Redesigning a nanobody against a bacterial RelE/StbE toxin

The target is a bacterial RelE/StbE family addiction module toxin: MQTVIETPAYLISAKEEGITPEELFNIVSFIAANPDAGDLMQGTGGARKVRFPTKHKGKSGGYRVITFFGGQNIPVFLLDIYSKSSQGNLTKSEKNELKKILTALLDEYRKEK

The starting nanobody, numbered sequentially rather than by an antibody scheme, is: EVQLVESGGGLVQPGGSLRLSCAASGFIFNMYAMSWVRQAPGKGLEWVATITKRKGLTDYVDSVKGRFTISRDNAKKSLYLQMNSLRAEDTAVYYCARLSLFFYPLDYRGQGTLVTVSS

Folding the sequences together gives this model.
């Protein structure tokens, strides 16, 4: 079991997608038990994409959750959530931006320790 | 370098309108939710409106609902605030702000643009 942090950006995206409290709980519980789940996204500095099914009518393909698992002694961060219809694959420039974000995250987290 | 540059402020009579603009550079604009915040003379910062990055969903402080409209143009890397039916209490410096992923709630803001609503 790993600590999971729902970032402000993730929570805003979850509200935008209409993610229910039950779905939020299921996502957190799964990632806490499986911190390295999903496919590693090359060029992002370690972000992963985890797929979750949805019970919502009309939302085929479920949700994608962008996570960062930086090690066993660091919380897993939930960075973003979206449906397949809301977002395609990240471009190279978007992956580079995410890499900058993850670098800043690690720097700030280490200062807090 | 992240830059946010606000424009469009000025002196306007009560009941008038202004449209504020914000030009963004140095980051991938469409990856961030964006906000307008304001600071009235001698007051702290007040959140005004937020627009989400994908679907463009909006939220407003109650005092501006029905009068202000936030919008964005991801292709132009620009954020806008249409302000109608302006009141004296809307007098403030208005700032364009980027929502933080990790530092609550805003990590960058511009220099601001002054809106003065006066007879």
């Amino acid at each position: 079991m790993q600590t999971v942090i729902e970032t402000p950006a993730y929570l805003i995206s979850a509200k935008e997608e209409g993610i229910t409290p039950e779905e939020l709980f299921n996502i957190v519980s799964f990632i806490a038990a499986n911190p390295d789940a999903g496919d590693l996204m090359q060029g992002t500095g370690g972000a992963r994409k985890v797929r979750f099914p949805t019970k919502h009518k009309g939302k085929s393909g479920g949700y994608r959750v962008i996570t960062f698992f930086g090690g066993q002694n660091i919380p897993v961060f939930l960075l973003d959530i979206y449906s397949k219809s809301s977002q395609g694959n990240l471009t190279k420039s978007e992956k580079n931006e995410l890499k900058k974000i993850l670098t800043a995250l690690l720097d700030e987290y280490r200062k807090e320790k | 370098e992240v830059q946010l540059v606000e424009s469009g402020g000025g002196l306007v009579q009560p009941g008038g309108s202004l449209r504020l603009s914000c030009a963004a550079s140095g980051f991938i604009f469409n990856m961030y939710a964006m906000s307008w915040v304001r600071q009235a003379p001698g007051k702290g910062l007040e959140w005004v409106a937020t627009i989400t990055k994908r679907k463009g969903l909006t939220d407003y402080v109650d005092s501006v609902k029905g009068r202000f409209t936030i919008s964005r143009d991801n292709a132009k890397k620009s954020l806008y605030l249409q302000m109608n039916s302006l009141r004296a209490e809307d007098t403030a410096v208005y700032y364009c702000a980027r929502l933080s992923l990790f530092f609550y709630p805003l990590d960058y803001r511009g220099q601001g643009t002054l809106v003065t609503v006066s007879s």

Every structure and binding effect here is a computer prediction, not a measurement.

What happens with D59→Q, in the binder's CDR2, where the aspartate only grazes target K15? The calculation is indifferent, and the starting design remains the parent, the best design so far on which each round builds. Glutamine reaches K15 just as faintly, so the charge at this edge position seems to matter little.

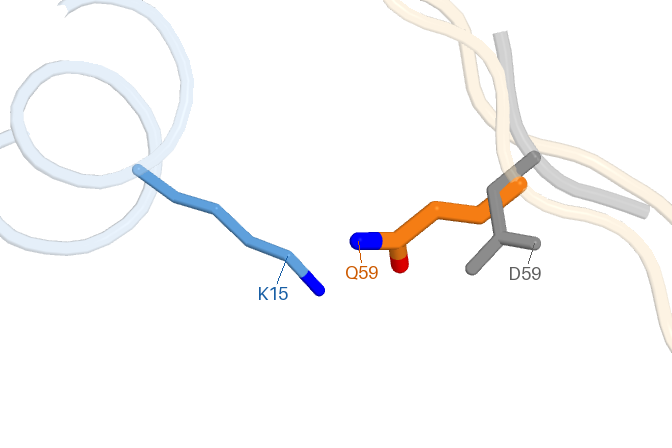
D59→Q is shown near target K15, with the old side chain gray, the new one orange and target residues blue. Here and below, any dashes link polar atoms that lie close in one sampled model; a bond that most other predictions lack is treated as absent in the text.

Does Y104→G, which removes a CDR3 ring that just brushes target P8, make a difference? The prediction is about level, and the parent stays. Glycine is also marginally in touch with P8, suggesting that the ring contributes little in this design.

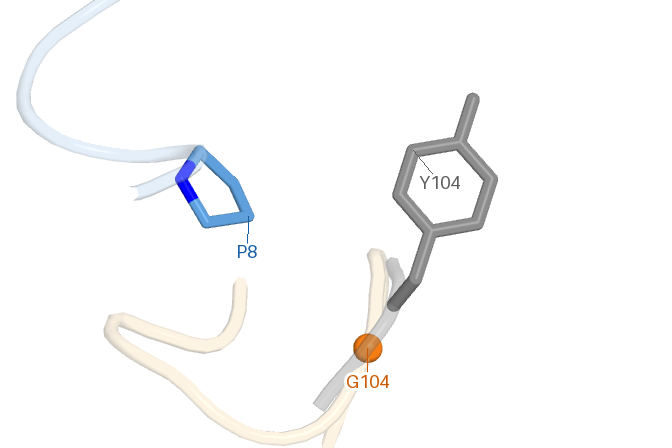
Y104→G is shown beside target P8.

How does T52→R/R54→D fare? Binder T52 hydrogen-bonds to target E16. Binder R54 forms a salt bridge with target D80, hydrogen-bonds to E16, Q87 and the I81 backbone, and lies against Y82, S86 and Q87. The pair is disfavored by the calculation. R52 bridges to target E16 and meets I12 and S13, but D54 finds no lasting partner and the binder shifts. An acid probably suits the neighborhood of target D80 poorly, though the replacements are not tested separately.

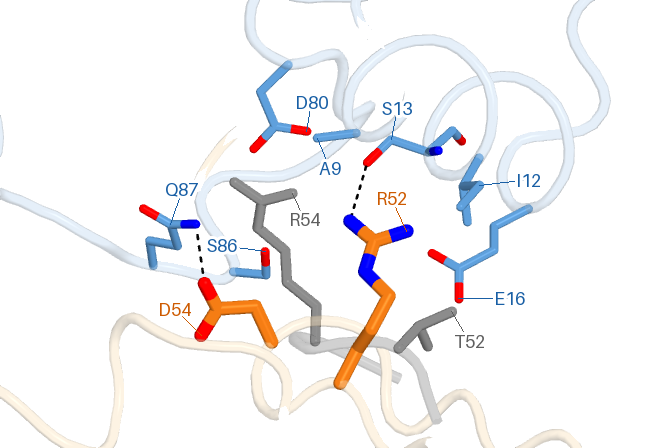
T52→R/R54→D is shown with target A9, I12, S13, E16, D80, S86 and Q87.

What about I28→S/L101→Y? In CDR1, I28 rests on target S93 and E97, while in CDR3, L101 lies against target A9 and I101. The calculation favors this variant, which becomes the parent. S28 adds a backbone hydrogen bond to target E97, Y101 keeps the leucine's partners, and binder M31 now reaches target L98. A polar residue may suit the charged helix surface, and a ring may fill the nonpolar patch more fully. Either could account for the gain.

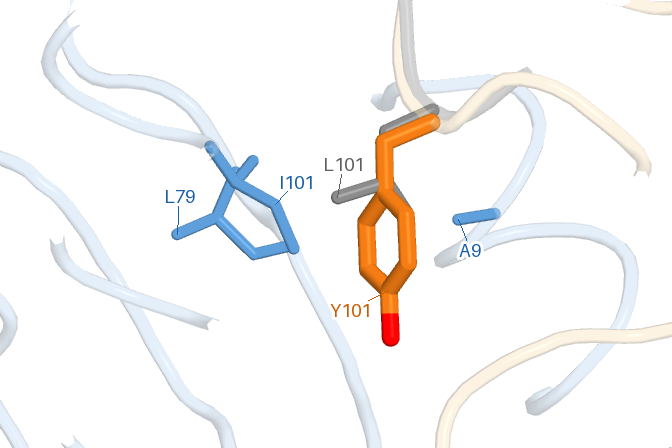
L101→Y is shown among target A9, L79 and I101.

Taken alone, what does Y101→N do to the position facing target A9 and I101? It is disfavored, and tyrosine stays. Asparagine touches the same residues, but binder M31 loses target L98. A small polar amide is likely a poorer cover for this hydrophobic surface than an aromatic ring.

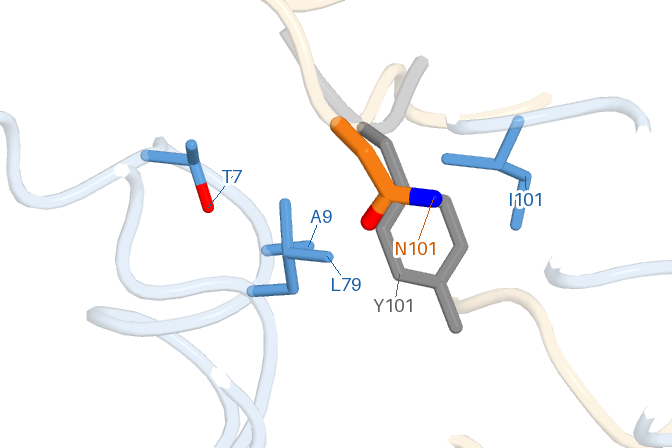
Y101→N is shown with target T7, A9, L79 and I101.

Where does K53→Y/Y101→L lead? Binder K53 makes a salt bridge with target D80, and Y101 covers target A9 and I101. The calculation strongly disfavors the pair. Y53 hardly reaches D80, the leucine keeps only target I101, and binder S28 and R54 lose backbone hydrogen bonds. Giving up a charge pair probably compounds the cost of a smaller side chain at 101.

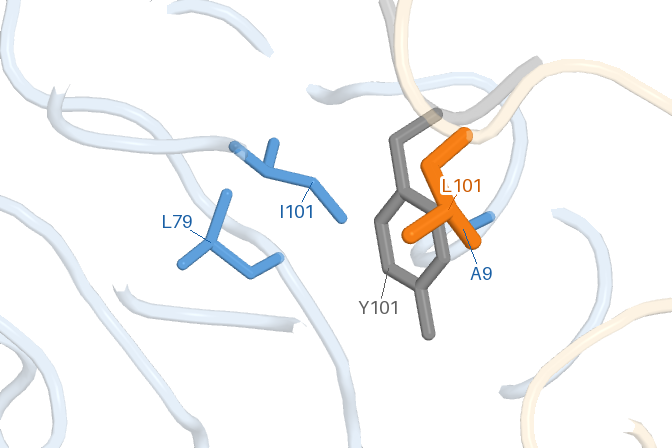
Y101→L is shown against target A9, L79 and I101.

What follows from Y32→F/Y101→R/F103→L? Binder Y32 hydrogen-bonds to target E97 and leans on target I101, Y101 occupies its nonpolar patch, and F103 has no consistent partner in this parent. This set is strongly disfavored. F32 lacks the hydroxyl needed for the bond to E97. R101 gains a salt bridge with target D80 while still lying on A9 and I101, and L103 meets target I5. The lost bond and a charge beside nonpolar residues plausibly outweigh these additions.

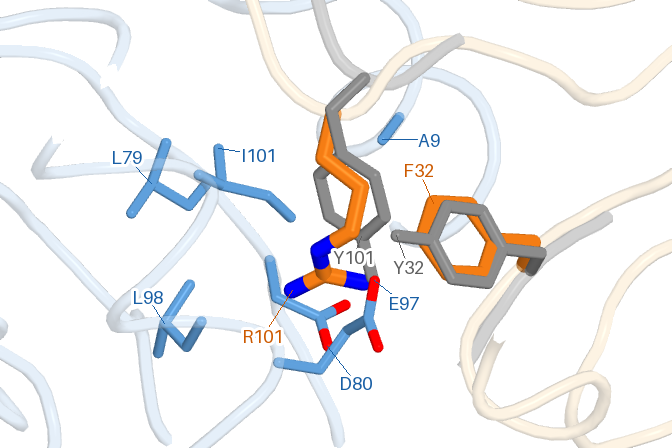
Y32→F/Y101→R is shown with target A9, L79, D80, E97, L98 and I101.

How does the design respond to R54→H/L99→V/S100→V? Binder R54 holds its network around target D80, whereas L99 and S100 only skim target I12 and P8, respectively. The variant is disfavored by a wide margin. V99 settles against target P8, A9 and I12, and V100 stays peripheral. H54 keeps target E16, S86 and Q87 but lets go of D80, I81 and Y82, and CDR1 loses contacts with target E94 and E97. The added nonpolar contact apparently cannot cover these losses.

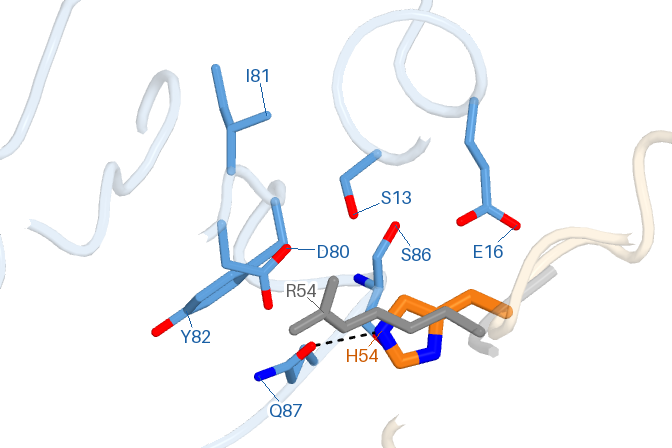
R54→H is shown with target S13, E16, D80, I81, Y82, S86 and Q87.

What is the effect of Y32→H/Y101→L/F102→I? The binder's Y32 bonds to target E97, both tyrosines touch target I101, and F102 rests on target L105. The calculation disfavors the combination. H32 keeps the bond but leaves target I101, L101 gives up target A9, and I102 reaches target F77, I101 and L105. Since position 102 gains partners, the cost may lie in losing the tyrosines.

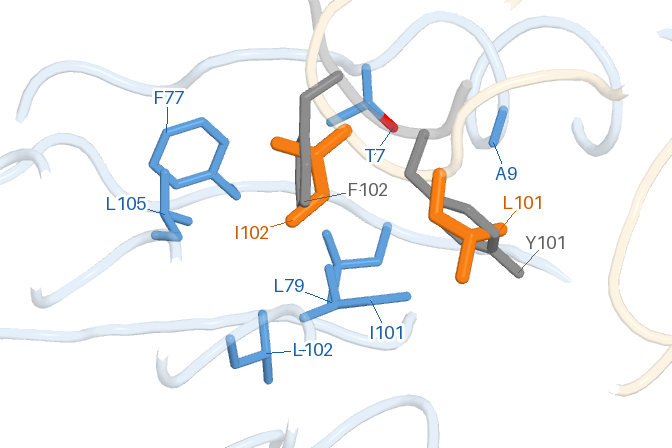
Y101→L/F102→I is shown among target T7, A9, F77, L79, I101, L102 and L105.

What comes of M31→Y/T52→Y/F102→A? Binder M31 lies along target E94, E97 and L98, T52 touches target I12 and bonds to E16, and F102 meets target L105. The result is disfavored. Y31 gains a hydrogen bond to target D80, but Y52 makes none to E16, and A102 no longer reaches L105. The missing bond and the lost hydrophobic bulk are both plausible causes.

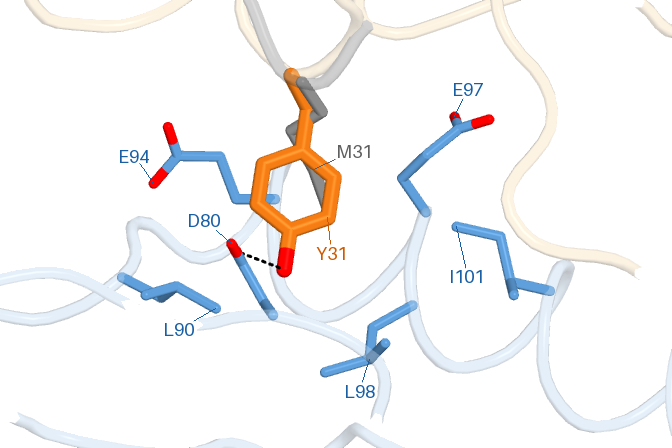
M31→Y is shown with target D80, L90, E94, E97, L98 and I101.

How does R54→K/Y101→W compare, keeping a positive charge by target D80 and a ring on target A9 and I101? The calculation disfavors it heavily. W101 extends to target L79 and L98 and makes a backbone bond with A9. K54 retains the salt bridge but loses target E16 and S86, and binder G56 also loses its bond to E16. Lysine may be unable to copy arginine's broad, flat bonding group, or tryptophan may be too bulky. The contacts do not fully explain so large a drop.

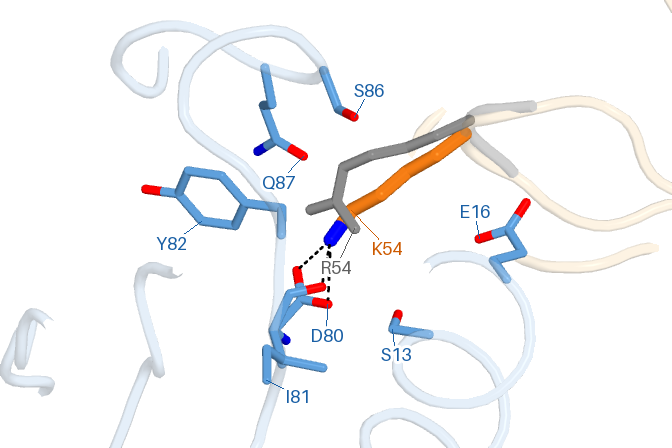
R54→K is shown among target S13, E16, D80, I81, Y82, S86 and Q87.

What does R54→H do by itself to the network spanning target E16, D80, I81, Y82, S86 and Q87? It is disfavored, so arginine stays. Histidine still hydrogen-bonds to target E16, D80 and Q87, but the salt bridge, the bond to the I81 backbone and the S86 contact disappear. This round isolates position 54 and suggests that arginine's charge and reach both count.

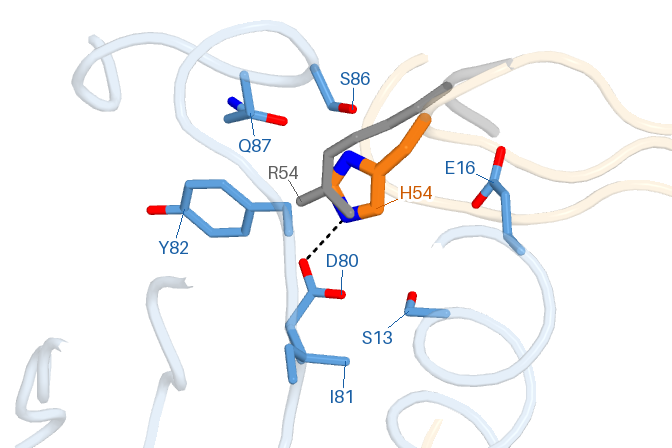
The lone replacement R54→H is shown with target S13, E16, D80, I81, Y82, S86 and Q87.

And M31→N/G56→A/F102→I? Binder M31 sits on the target helix carrying E94, E97 and L98, G56 bonds through its backbone to target E16, and F102 touches target L105. The set is strongly disfavored by the calculation. No reliable placement of the binder emerges, so there are no new contacts to interpret. Shortening M31 or restricting the loop at G56 might be responsible, but that is conjecture.

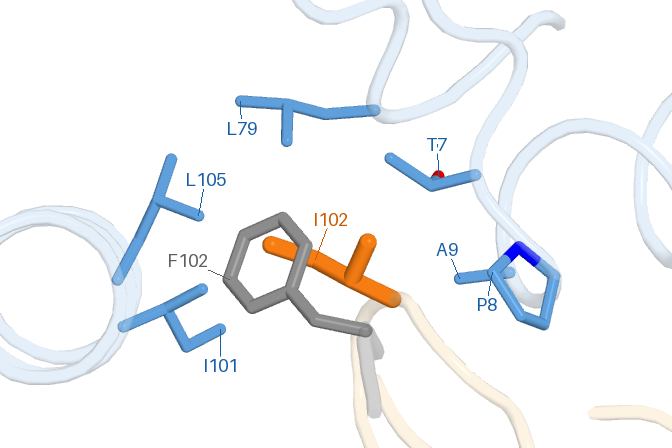
F102→I is shown near target T7, P8, A9, L79, I101 and L105, with the variant laid onto the parent's pose.

What results from S28→N/F102→I/L106→I? Binder S28 has a backbone bond to target E97, F102 lies on target L105, and L106 makes no regular contact. This variant is favored by the calculation, and all three replacements carry forward. N28 keeps the E97 bond and adds one to target S93, I102 fits against target L79, I101 and L105, and I106 stays off the interface. An amide on the polar surface and a branched chain in the hydrophobic patch both make chemical sense, though neither can be credited alone.

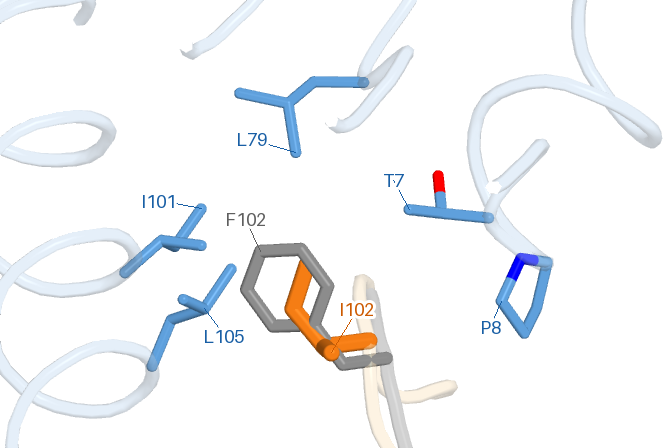
F102→I is shown with target T7, P8, L79, I101 and L105.

Does P105→N matter, at a CDR3 position with no sustained contact with the target? The calculation favors it, making this the new parent. N105 has no steady partner either. Elsewhere, binder N28 engages target S93 and E94 more fully, while some contacts fade, including the bond from binder R54 to target E16. Removing proline's backbone constraint may let the loop settle differently, but the contacts offer no direct explanation.

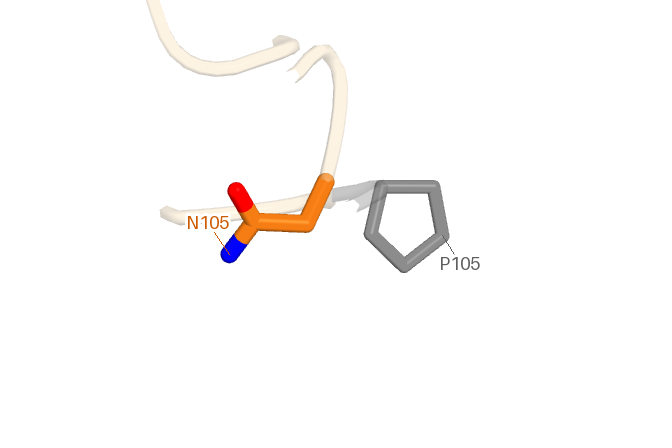
P105→N is shown with no target residue near enough to draw.

How does Y32→D/T52→Y/Y101→I turn out? Binder Y32 and T52 hydrogen-bond to target E97 and E16, respectively, and Y101 now rests on target L98 and I101. The trio is sharply disfavored. D32 falls out of contact, Y52 touches only target I12, and the new isoleucine lies on target E97 and I101. Binder N28 also loses part of its network. Repulsion between D32 and target E97 probably adds to the cost of the missing hydrogen bonds.

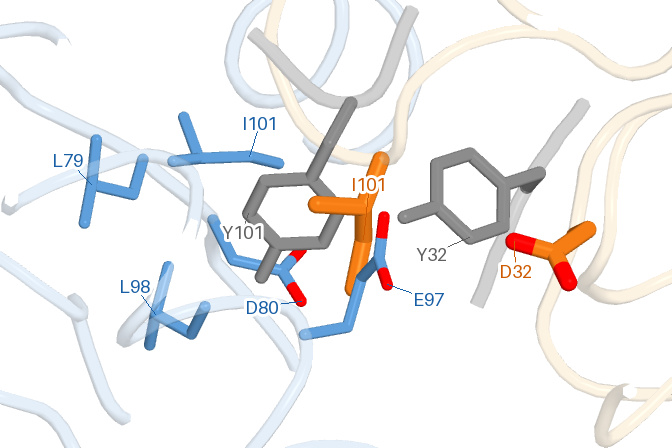
Y32→D/Y101→I is shown with target L79, D80, E97, L98 and I101.

What about N30→R, where the binder's asparagine hydrogen-bonds to target E94? The calculation finds little to choose between them, and the parent is kept. Arginine forms a salt bridge with E94, while binder N28 loses its bond to the backbone of target S93. This looks like an even trade, so a new charge pair need not improve predicted binding.

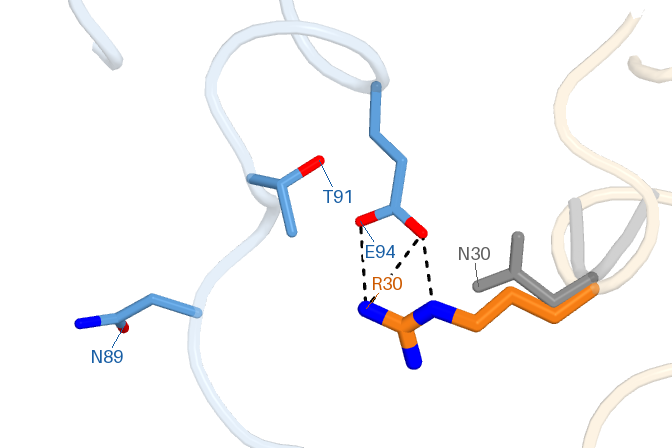
N30→R is shown near target N89, T91 and E94.

What does N28→I/F103→L bring? Binder N28 hydrogen-bonds to target S93 and E97 and touches E94, and F103 now lies against target L105. The pair is disfavored. I28 still rests on S93 and E97 but forms no hydrogen bonds, and L103 meets target E108 instead of L105. Both positions now set a nonpolar side chain against polar partners, which is a likely reason.

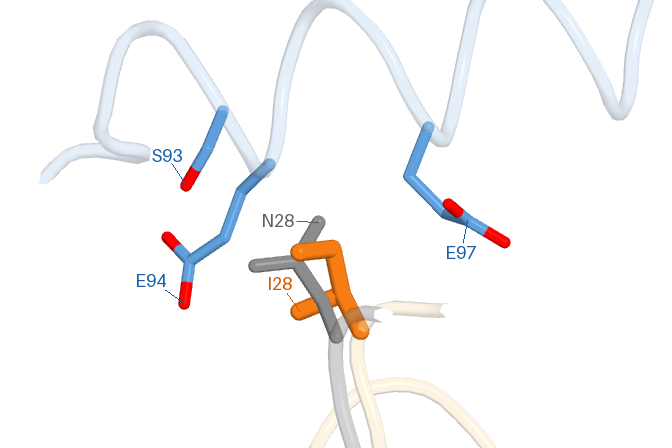
N28→I is shown beside target S93, E94 and E97.

Does Y104→W change things, now that the binder's tyrosine lies across target P8, A9 and I12? It is neither favored nor disfavored, and the parent stands. Tryptophan keeps A9 and I12 but loses P8, so the larger ring appears to offer no net benefit.

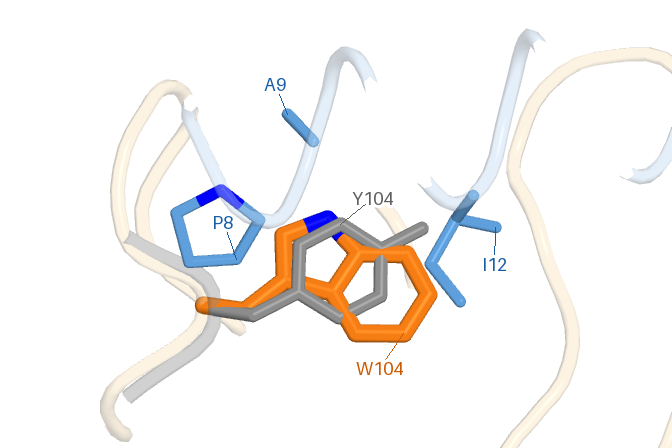
Y104→W is shown with target P8, A9 and I12.

The best design overall carries I28→N/L101→Y/F102→I/P105→N/L106→I. The calculation strongly favors it over the start and models its interface with confidence. Its sequence is: EVQLVESGGGLVQPGGSLRLSCAASGFNFNMYAMSWVRQAPGKGLEWVATITKRKGLTDYVDSVKGRFTISRDNAKKSLYLQMNSLRAEDTAVYYCARLSYIFYNIDYRGQGTLVTVSS

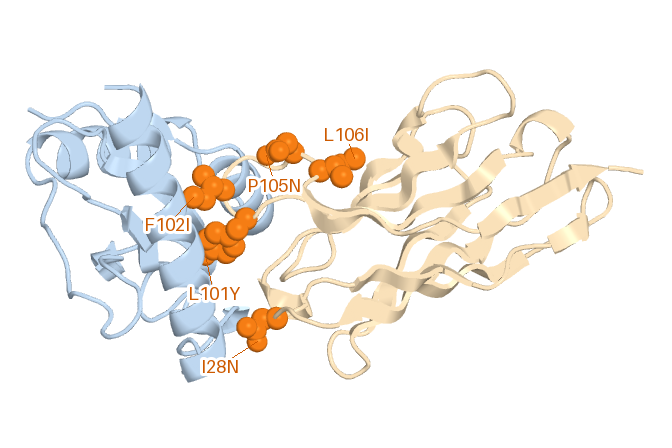
The final complex is shown with the target pale blue, the binder pale orange and the side chains that differ from the start as orange spheres.

Against this target, the predictions favor a binder that meets acidic surfaces with polar groups and covers the nonpolar patch with hydrophobic ones. In CDR1, that means hydrogen-bonding side chains such as N28, N30 and Y32 facing target S93, E94 and E97, with M31 lying along the same helix. In CDR2, it means a small hydroxyl at T52 for target E16, and positive charges at K53, R54 and K55 for target D80 and E17. Every variant that replaces R54 is disfavored, including the one with lysine.

In CDR3, the predictions favor tyrosine at 101 against target L98 and I101, and substantial hydrophobic side chains at 102 and 103 near target L79, I101 and L105. Asparagine is preferred to proline at binder position 105, while positions 30, 59 and 104 tolerate the replacements tried. The predictions argue against a small polar residue at binder position 101 and, on the evidence of combined replacements only, against acids at 32 or 54, bulky residues at 52, loss of the charge at 53 and alanine at 102. Extra contacts generally fail to improve predicted binding when they come at the expense of the bonds to target E16, D80 and E97.